User: The target is a WbuC family cupin fold metalloprotein from Chitinivibrio alkaliphilus.

Target sequence: MSMNDIFPKGIHPALEERLLRDSRNSHRRRSHYEIHDSLQDSTQRFLNIMQRDSYIPPHTHTSPGAWELFTLCRGAAEVLLFFDETSTISQRISLRSQRMPYFCEIPAGIAHSVYAQEDDTILLEIKPGPYTPKTRADQCAWAPSEESPQAKKFLQWLKTATIGDSY

Starting minibinder: MLTIKEMKDKFFESFLKEVKEEGKELLKQIEEAAKAGDDPEKLNYLLWMLYQLLREYKQRSRRNKDGYERD

Backbone model:
Amino acid sequence: MSMNDIFPKGIHPALEERLLRDSRNSHRRRSHYEIHDSLQDSTQRFLNIMQRDSYIPPHTHTSPGAWELFTLCRGAAEVLLFFDETSTISQRISLRSQRMPYFCEIPAGIAHSVYAQEDDTILLEIKPGPYTPKTRADQCAWAPSEESPQAKKFLQWLKTATIGDSY
Amino acid sequence: MLTIKEMKDKFFESFLKEVKEEGKELLKQIEEAAKAGDDPEKLNYLLWMLYQLLREYKQRSRRNKDGYERD
């Protein structure tokens, strides 16, 4: 029996402060905290701590039945969905603490991205496991990679575009 | 100029320093709470904080070794 079997999981102020600081200092401008104990867990659960300038490239999850649930713990975030194989925005879902819709679950195979509307934003993300490494098939070819010089400009477009717009 | 790898190494080194200092402080507080023996909820909370610190260390160590990252 490990300590993991006895104690509940959660965060406390010192841990949150460190996660926020890590996200601000990260080259990706975000950090993660895993609630699951193993990459083999059948349900992956983690916090995503994001700054406003963090860019998550639009992507899909090609594994069968790979839904993903988002809810907001702190700050504000926008979840964007895209039509198949195109940059055209199909939906925008605003997440804010204690405000409807409370959560957003993305069906398997749907292209999506998320950005923080406020610095120090914390999302809870839940998805089926086990963990599988991201593949080239998961990446939306029409969007710049995270390391691209065009990433900042593209993120700004994500923030200002409306449903039906294409990049 | 720092490369991405060099920045990641510096962040991990800074994290290790924080874990060491926080661990020392938690162990001191745990010892004091255990000696006082009058507040089992406080002792349990301190132990829980130490447990969470060890979980952080394990996750960060794995990621630093493997280069694994989530979206």

Advisor: Every structure and outcome discussed here is computed rather than measured.

User: The binder's Phe11 rests against the target's Asn25 and Ser26. If we put threonine in its place, do we lose affinity?

Advisor: No, predicted affinity is kept. Threonine makes no lasting contact with the target, which suggests the ring contributes little. The starting design remains the running best.

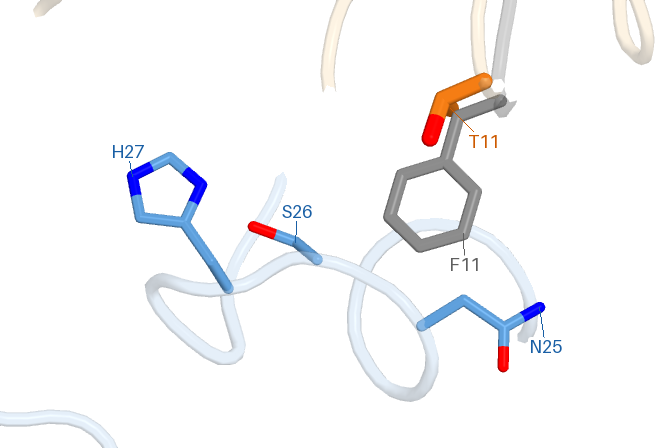
Threonine in place of binder Phe11 near target Asn25, Ser26 and His27, with the old side chain gray, the new one orange and target residues blue. The close-ups each come from a single predicted structure, whose polar contacts are dashed; the text goes by what most predictions agree on, which may be fewer bonds.

User: The binder's Tyr51 touches the target's Met3, Asn4 and Phe7, hydrogen bonding to Asn4. Binder Gln59 lies against target Tyr33 and Glu34, hydrogen bonding to the latter's backbone. Should glutamine in place of Tyr51, together with arginine in place of Gln59, count as a gain in binding?

Advisor: No, the pair is predicted to lose binding and is dropped. The binder cannot be placed reliably, so there are no new contacts to interpret, and either mutation could be responsible.

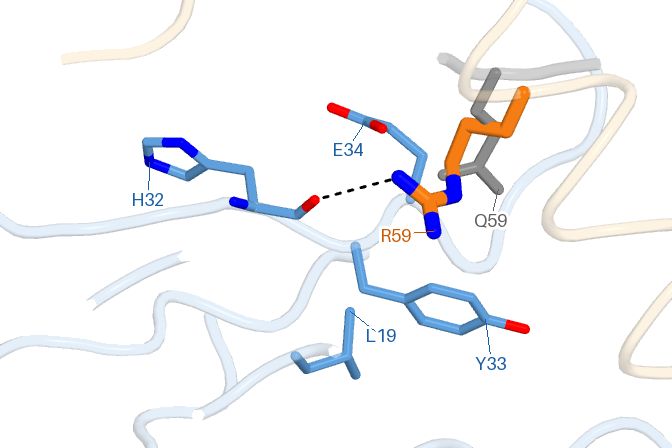
Arginine in place of binder Gln59, with target Leu19, His32, Tyr33 and Glu34.

User: Binder Glu22 forms a salt bridge with target Arg18. Does tyrosine in place of Glu22 weaken the interaction?

Advisor: No, the modelled interaction is essentially unaffected, and the running best stands. Tyrosine leans on the target's Ala14 and Arg18. The bridge may be dispensable, since binder Glu56 also pairs with that arginine.

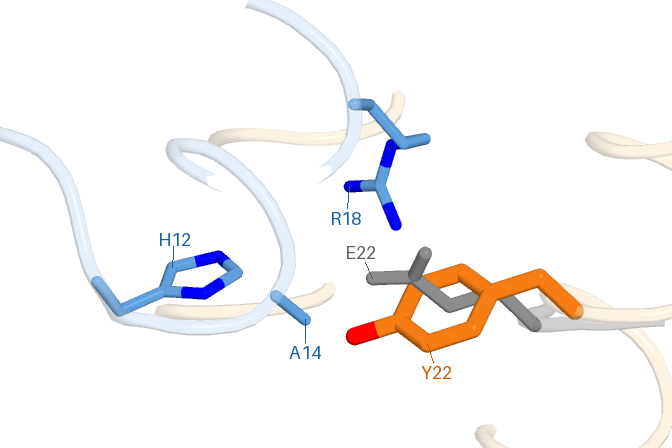
Tyrosine in place of binder Glu22, with target His12, Ala14 and Arg18.

User: Binder Arg55 hydrogen bonds to target Tyr33 and the backbone of Glu34, Ile35 and His36. It also pairs with target Asp37 and touches the like-charged Lys9. Would a variant with tyrosine in place of Arg55 bind less well than the running best?

Advisor: Yes, it is predicted to bind less well, and no dependable arrangement of the complex emerges. A neutral ring with a hydroxyl probably cannot reproduce arginine's spread of hydrogen bonds, and it offers no salt bridge.

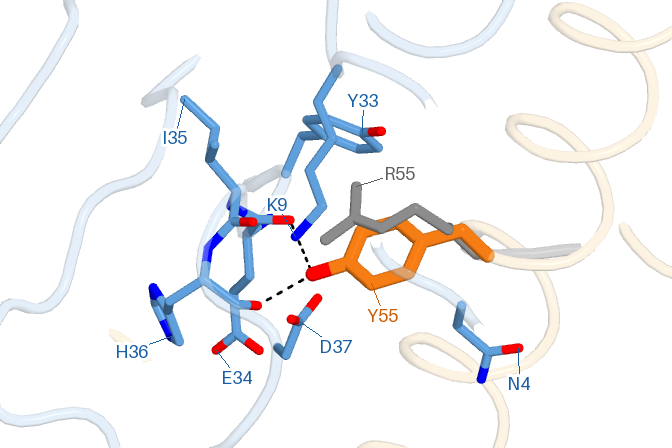
Tyrosine in place of binder Arg55, with target Asn4, Lys9 and Tyr33 through Asp37.

User: What happens at that same polar site with methionine in place of the binder's Arg55?

Advisor: Predicted binding gets weaker, and the placement is again uncertain. Methionine is long and flexible but has no charge or side-chain hydrogen bond donor, so reach alone seems insufficient.

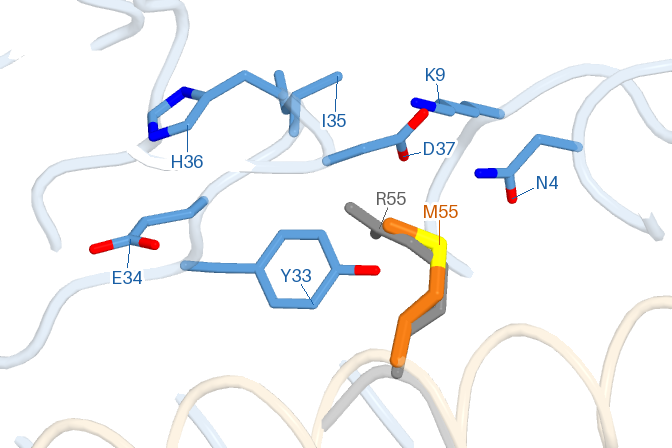
Methionine in place of binder Arg55, with target Asn4, Lys9 and Tyr33 through Asp37.

User: Binder Lys8 has no persistent contact with the target. What would you expect isoleucine in its place to do to binding?

Advisor: Probably nothing: predicted binding is about level, so lysine stays. Isoleucine does not engage the target either. Contacts shift elsewhere, with binder Phe11 leaving target Asn25 and Ser26, to no apparent net effect.

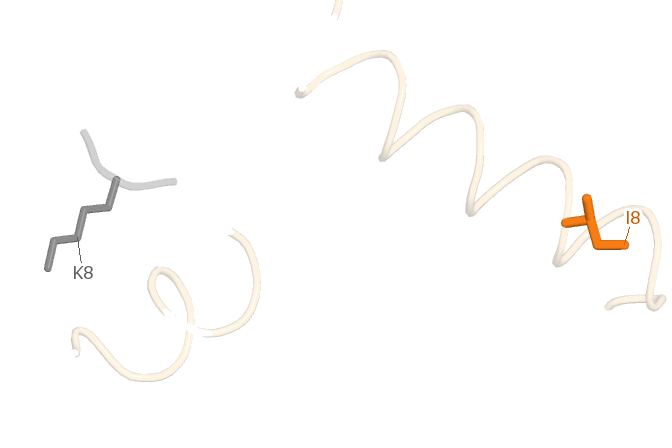
Isoleucine in place of binder Lys8, with the old binder laid onto the new pose and no target residue close enough to draw.

User: Back to binder Arg55 and its bonds along the target's Tyr33 to Asp37. If we put threonine in its place, do we lose affinity?

Advisor: Yes, predicted affinity falls, with no trustworthy model of the complex. Threonine is polar but short and neutral. Like tyrosine and methionine, it lacks the guanidinium group that this site appears to need, so arginine stays.

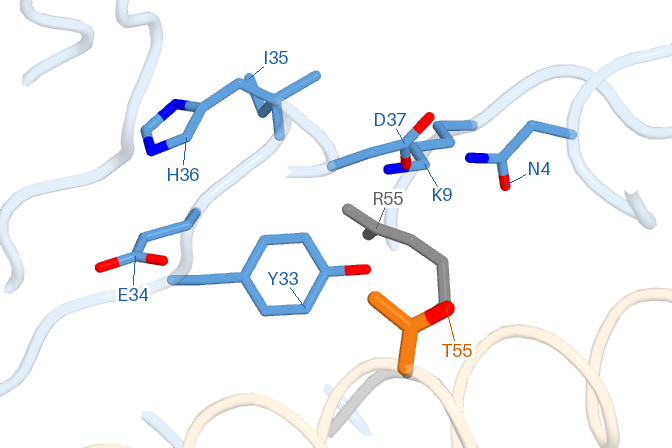
Threonine in place of binder Arg55, with target Asn4, Lys9 and Tyr33 through Asp37.

User: Should tryptophan in place of binder Glu22, which pairs with target Arg18, be considered a gain-of-binding mutation?

Advisor: No, it is neutral in the prediction and is not kept. Tryptophan only grazes the target's Arg18. As with tyrosine, giving up the salt bridge seems to cost little.

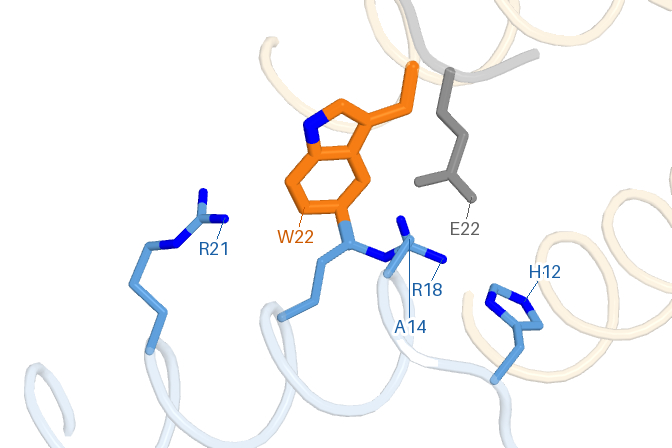
Tryptophan in place of binder Glu22, with target His12, Ala14, Arg18 and Arg21.

User: Binder Leu47, on the second helix, sits against target Phe7. Does tyrosine in place of Leu47 weaken the interaction?

Advisor: No, the computed interaction is much the same, and the running best is unchanged. Tyrosine also meets the target's Phe7, apparently doing that job no better than leucine.

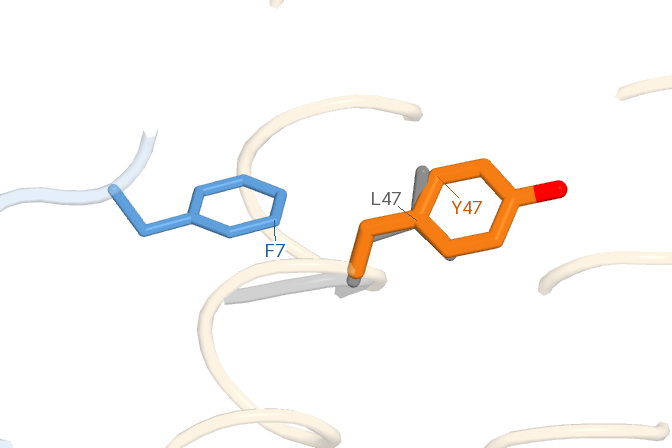
Tyrosine in place of binder Leu47, with target Phe7.

User: Binder Glu18 touches target Arg18 and forms a salt bridge with target Arg21. Would aspartate in place of Glu18 bind less well than the running best?

Advisor: No, it is predicted to bind about as well, and is not adopted. The shorter acid hardly reaches either arginine, suggesting that these contacts are secondary.

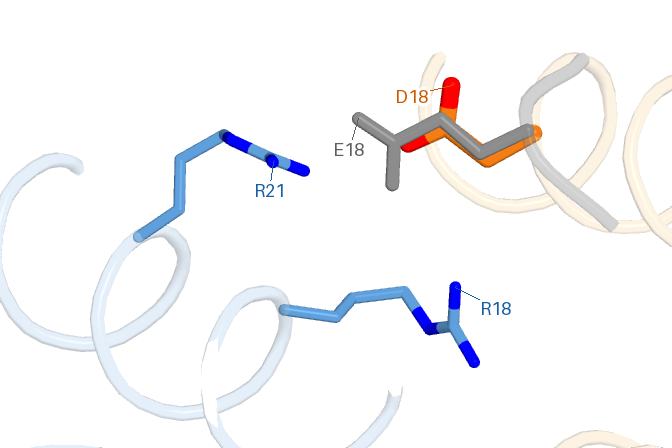
Aspartate in place of binder Glu18, with target Arg18 and Arg21.

User: In the binder's tail, Arg70 lies against target His32 and Phe46. It hydrogen bonds to target His36 and Gln44, and through its backbone to Arg28. What happens if we go with tyrosine in place of Arg70?

Advisor: Predicted binding improves greatly, making this the running best. Tyrosine keeps those contacts and also meets the target's Glu34, Lys127 and Tyr131, while nestling against His36. Binder Glu69 gains a backbone hydrogen bond to target Tyr131. The ring likely fills this aromatic-rich pocket better while still satisfying its polar groups.

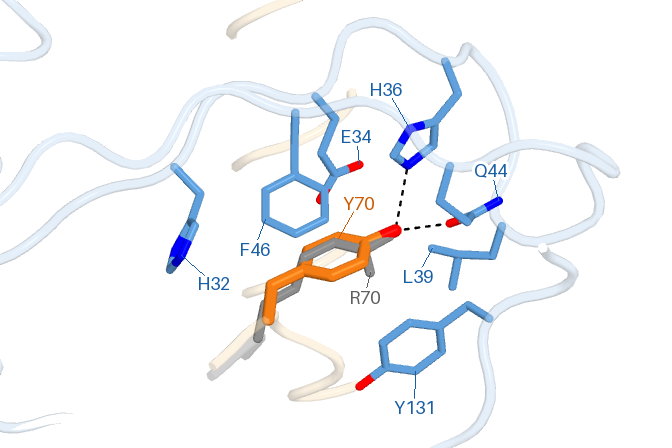
Tyrosine in place of binder Arg70, with target His32, Glu34, His36, Leu39, Gln44, Phe46 and Tyr131.

User: Binder Arg63 hydrogen bonds to the backbone of target His32 and pairs with target Glu34. What would you expect from adding phenylalanine in place of Arg63 to the running best?

Advisor: Probably weaker binding, going by the prediction, so arginine stays. Phenylalanine finds no stable partner on the target. The likely cost is the lost salt bridge and hydrogen bond, which a nonpolar ring cannot replace.

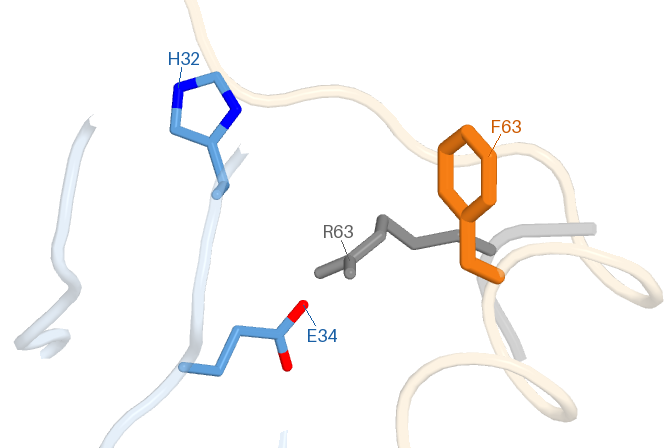
Phenylalanine in place of binder Arg63, with target His32 and Glu34.

User: Binder Ile4 touches target His27. If we put alanine in its place, do we lose affinity?

Advisor: No, computed affinity holds, and the running best stands. Alanine loses the contact, so this end of the first helix seems to carry little load.

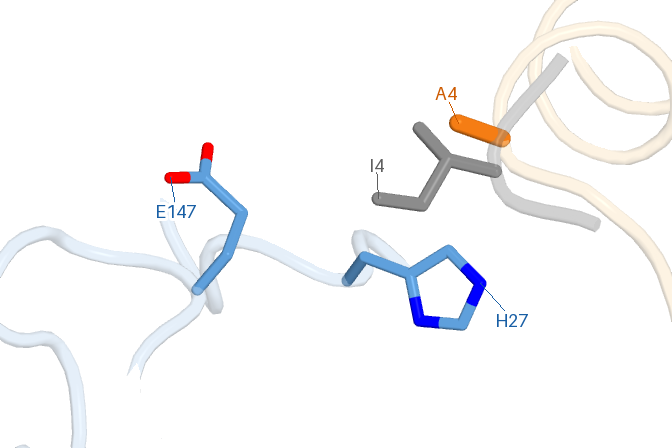
Alanine in place of binder Ile4, with target His27 and Glu147.

User: Should lysine in place of binder Leu47, the residue against target Phe7, be considered a gain-of-binding mutation?

Advisor: Yes, it is predicted to gain binding, and it joins Tyr70 in the running best. Lysine still touches the target's Phe7, presumably through its hydrocarbon stem. Elsewhere, binder Glu18 gains a salt bridge to target Arg18. Since leucine and tyrosine also reach Phe7, the local contacts do not explain the gain.

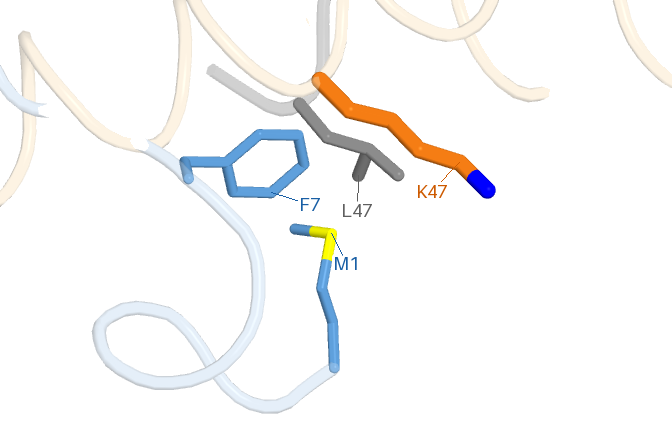
Lysine in place of binder Leu47, with target Met1 and Phe7.

User: Binder Gln52 touches target His12 and hydrogen bonds to target Tyr33 and the Gly10 backbone. Binder Leu54 makes no regular target contact. Does isoleucine in place of Gln52, with valine in place of Leu54, weaken the interaction?

Advisor: No, the predicted interaction tightens, and both enter the running best. Isoleucine gives up the hydrogen bonds and fits against the target's Lys9, Gly10 and His12, while valine stays off the interface. Nonpolar contact with that loop may help, but neither mutation is tested alone, so neither can take the credit.

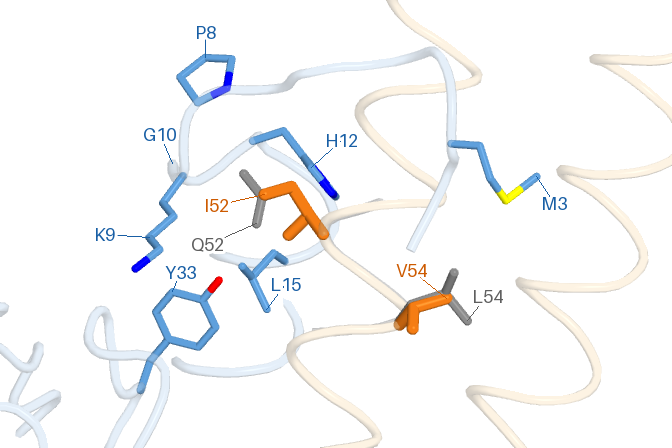
Isoleucine and valine in place of binder Gln52 and Leu54, with target Met3, Pro8, Lys9, Gly10, His12, Leu15 and Tyr33.

User: Binder Phe15 rests on target Arg18, and binder Tyr70 occupies the pocket, hydrogen bonding to target His36 and Gln44. Would arginine in place of Phe15, with threonine in place of Tyr70, bind less well than the running best?

Advisor: Yes, far less well in the prediction, so both are dropped. Arginine pairs with the target's Asp22 but sits against its like-charged Arg21. Threonine touches target His32 and Phe46, hydrogen bonding to His32, but loses the other pocket contacts. An underfilled pocket would fit the earlier result at position 70, though this trial cannot separate the two mutations.

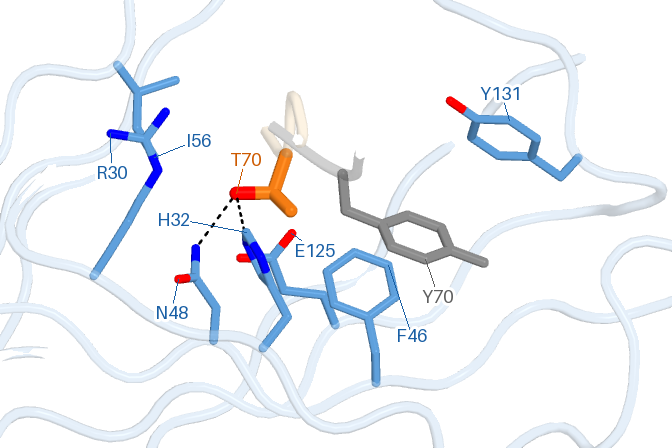
Threonine in place of binder Tyr70, with target Arg30, His32, Phe46, Asn48, Ile56, Glu125 and Tyr131.

User: Which design is best overall?

Advisor: The one carrying Lys47, Ile52, Val54 and Tyr70. It is predicted to bind far better than the starting design, with a confidently modelled interface.

Final sequence: MLTIKEMKDKFFESFLKEVKEEGKELLKQIEEAAKAGDDPEKLNYLKWMLYILVREYKQRSRRNKDGYEYD

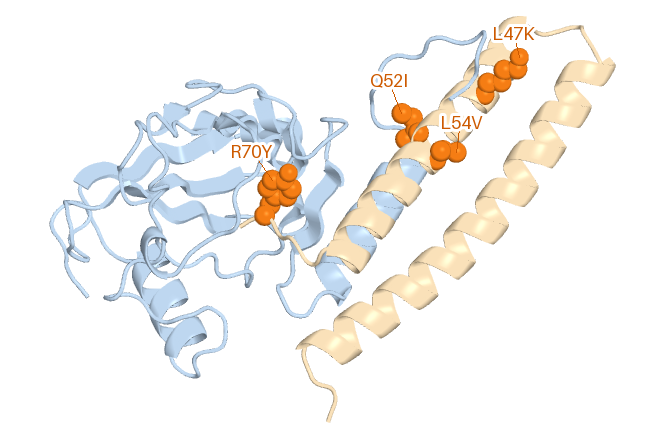
The final complex, with the target pale blue, the binder pale orange and side chains that differ from the start as orange spheres.

User: What does this target want from a binder?

Advisor: The predictions favor an interface carried by the binder's second helix and tail. At binder position 70, they favor tyrosine, with its ring among the target's His32, Phe46 and Tyr131 and hydrogen bonds to His36 and Gln44. They favor arginine at binder positions 55 and 63, pairing with target Asp37 and Glu34 respectively and bonding to nearby backbone. Toward the target's N-terminus, they favor binder Lys47, for unclear reasons, and Ile52 with Val54 as a pair.

Binder positions 4, 8, 11, 18 and 22 tolerate the mutations tried, without predicted gain. The predictions argue against neutral replacements for the binder's Arg55 or Arg63, against combining Gln51 with Arg59, and most strongly against combining Arg15 with Thr70.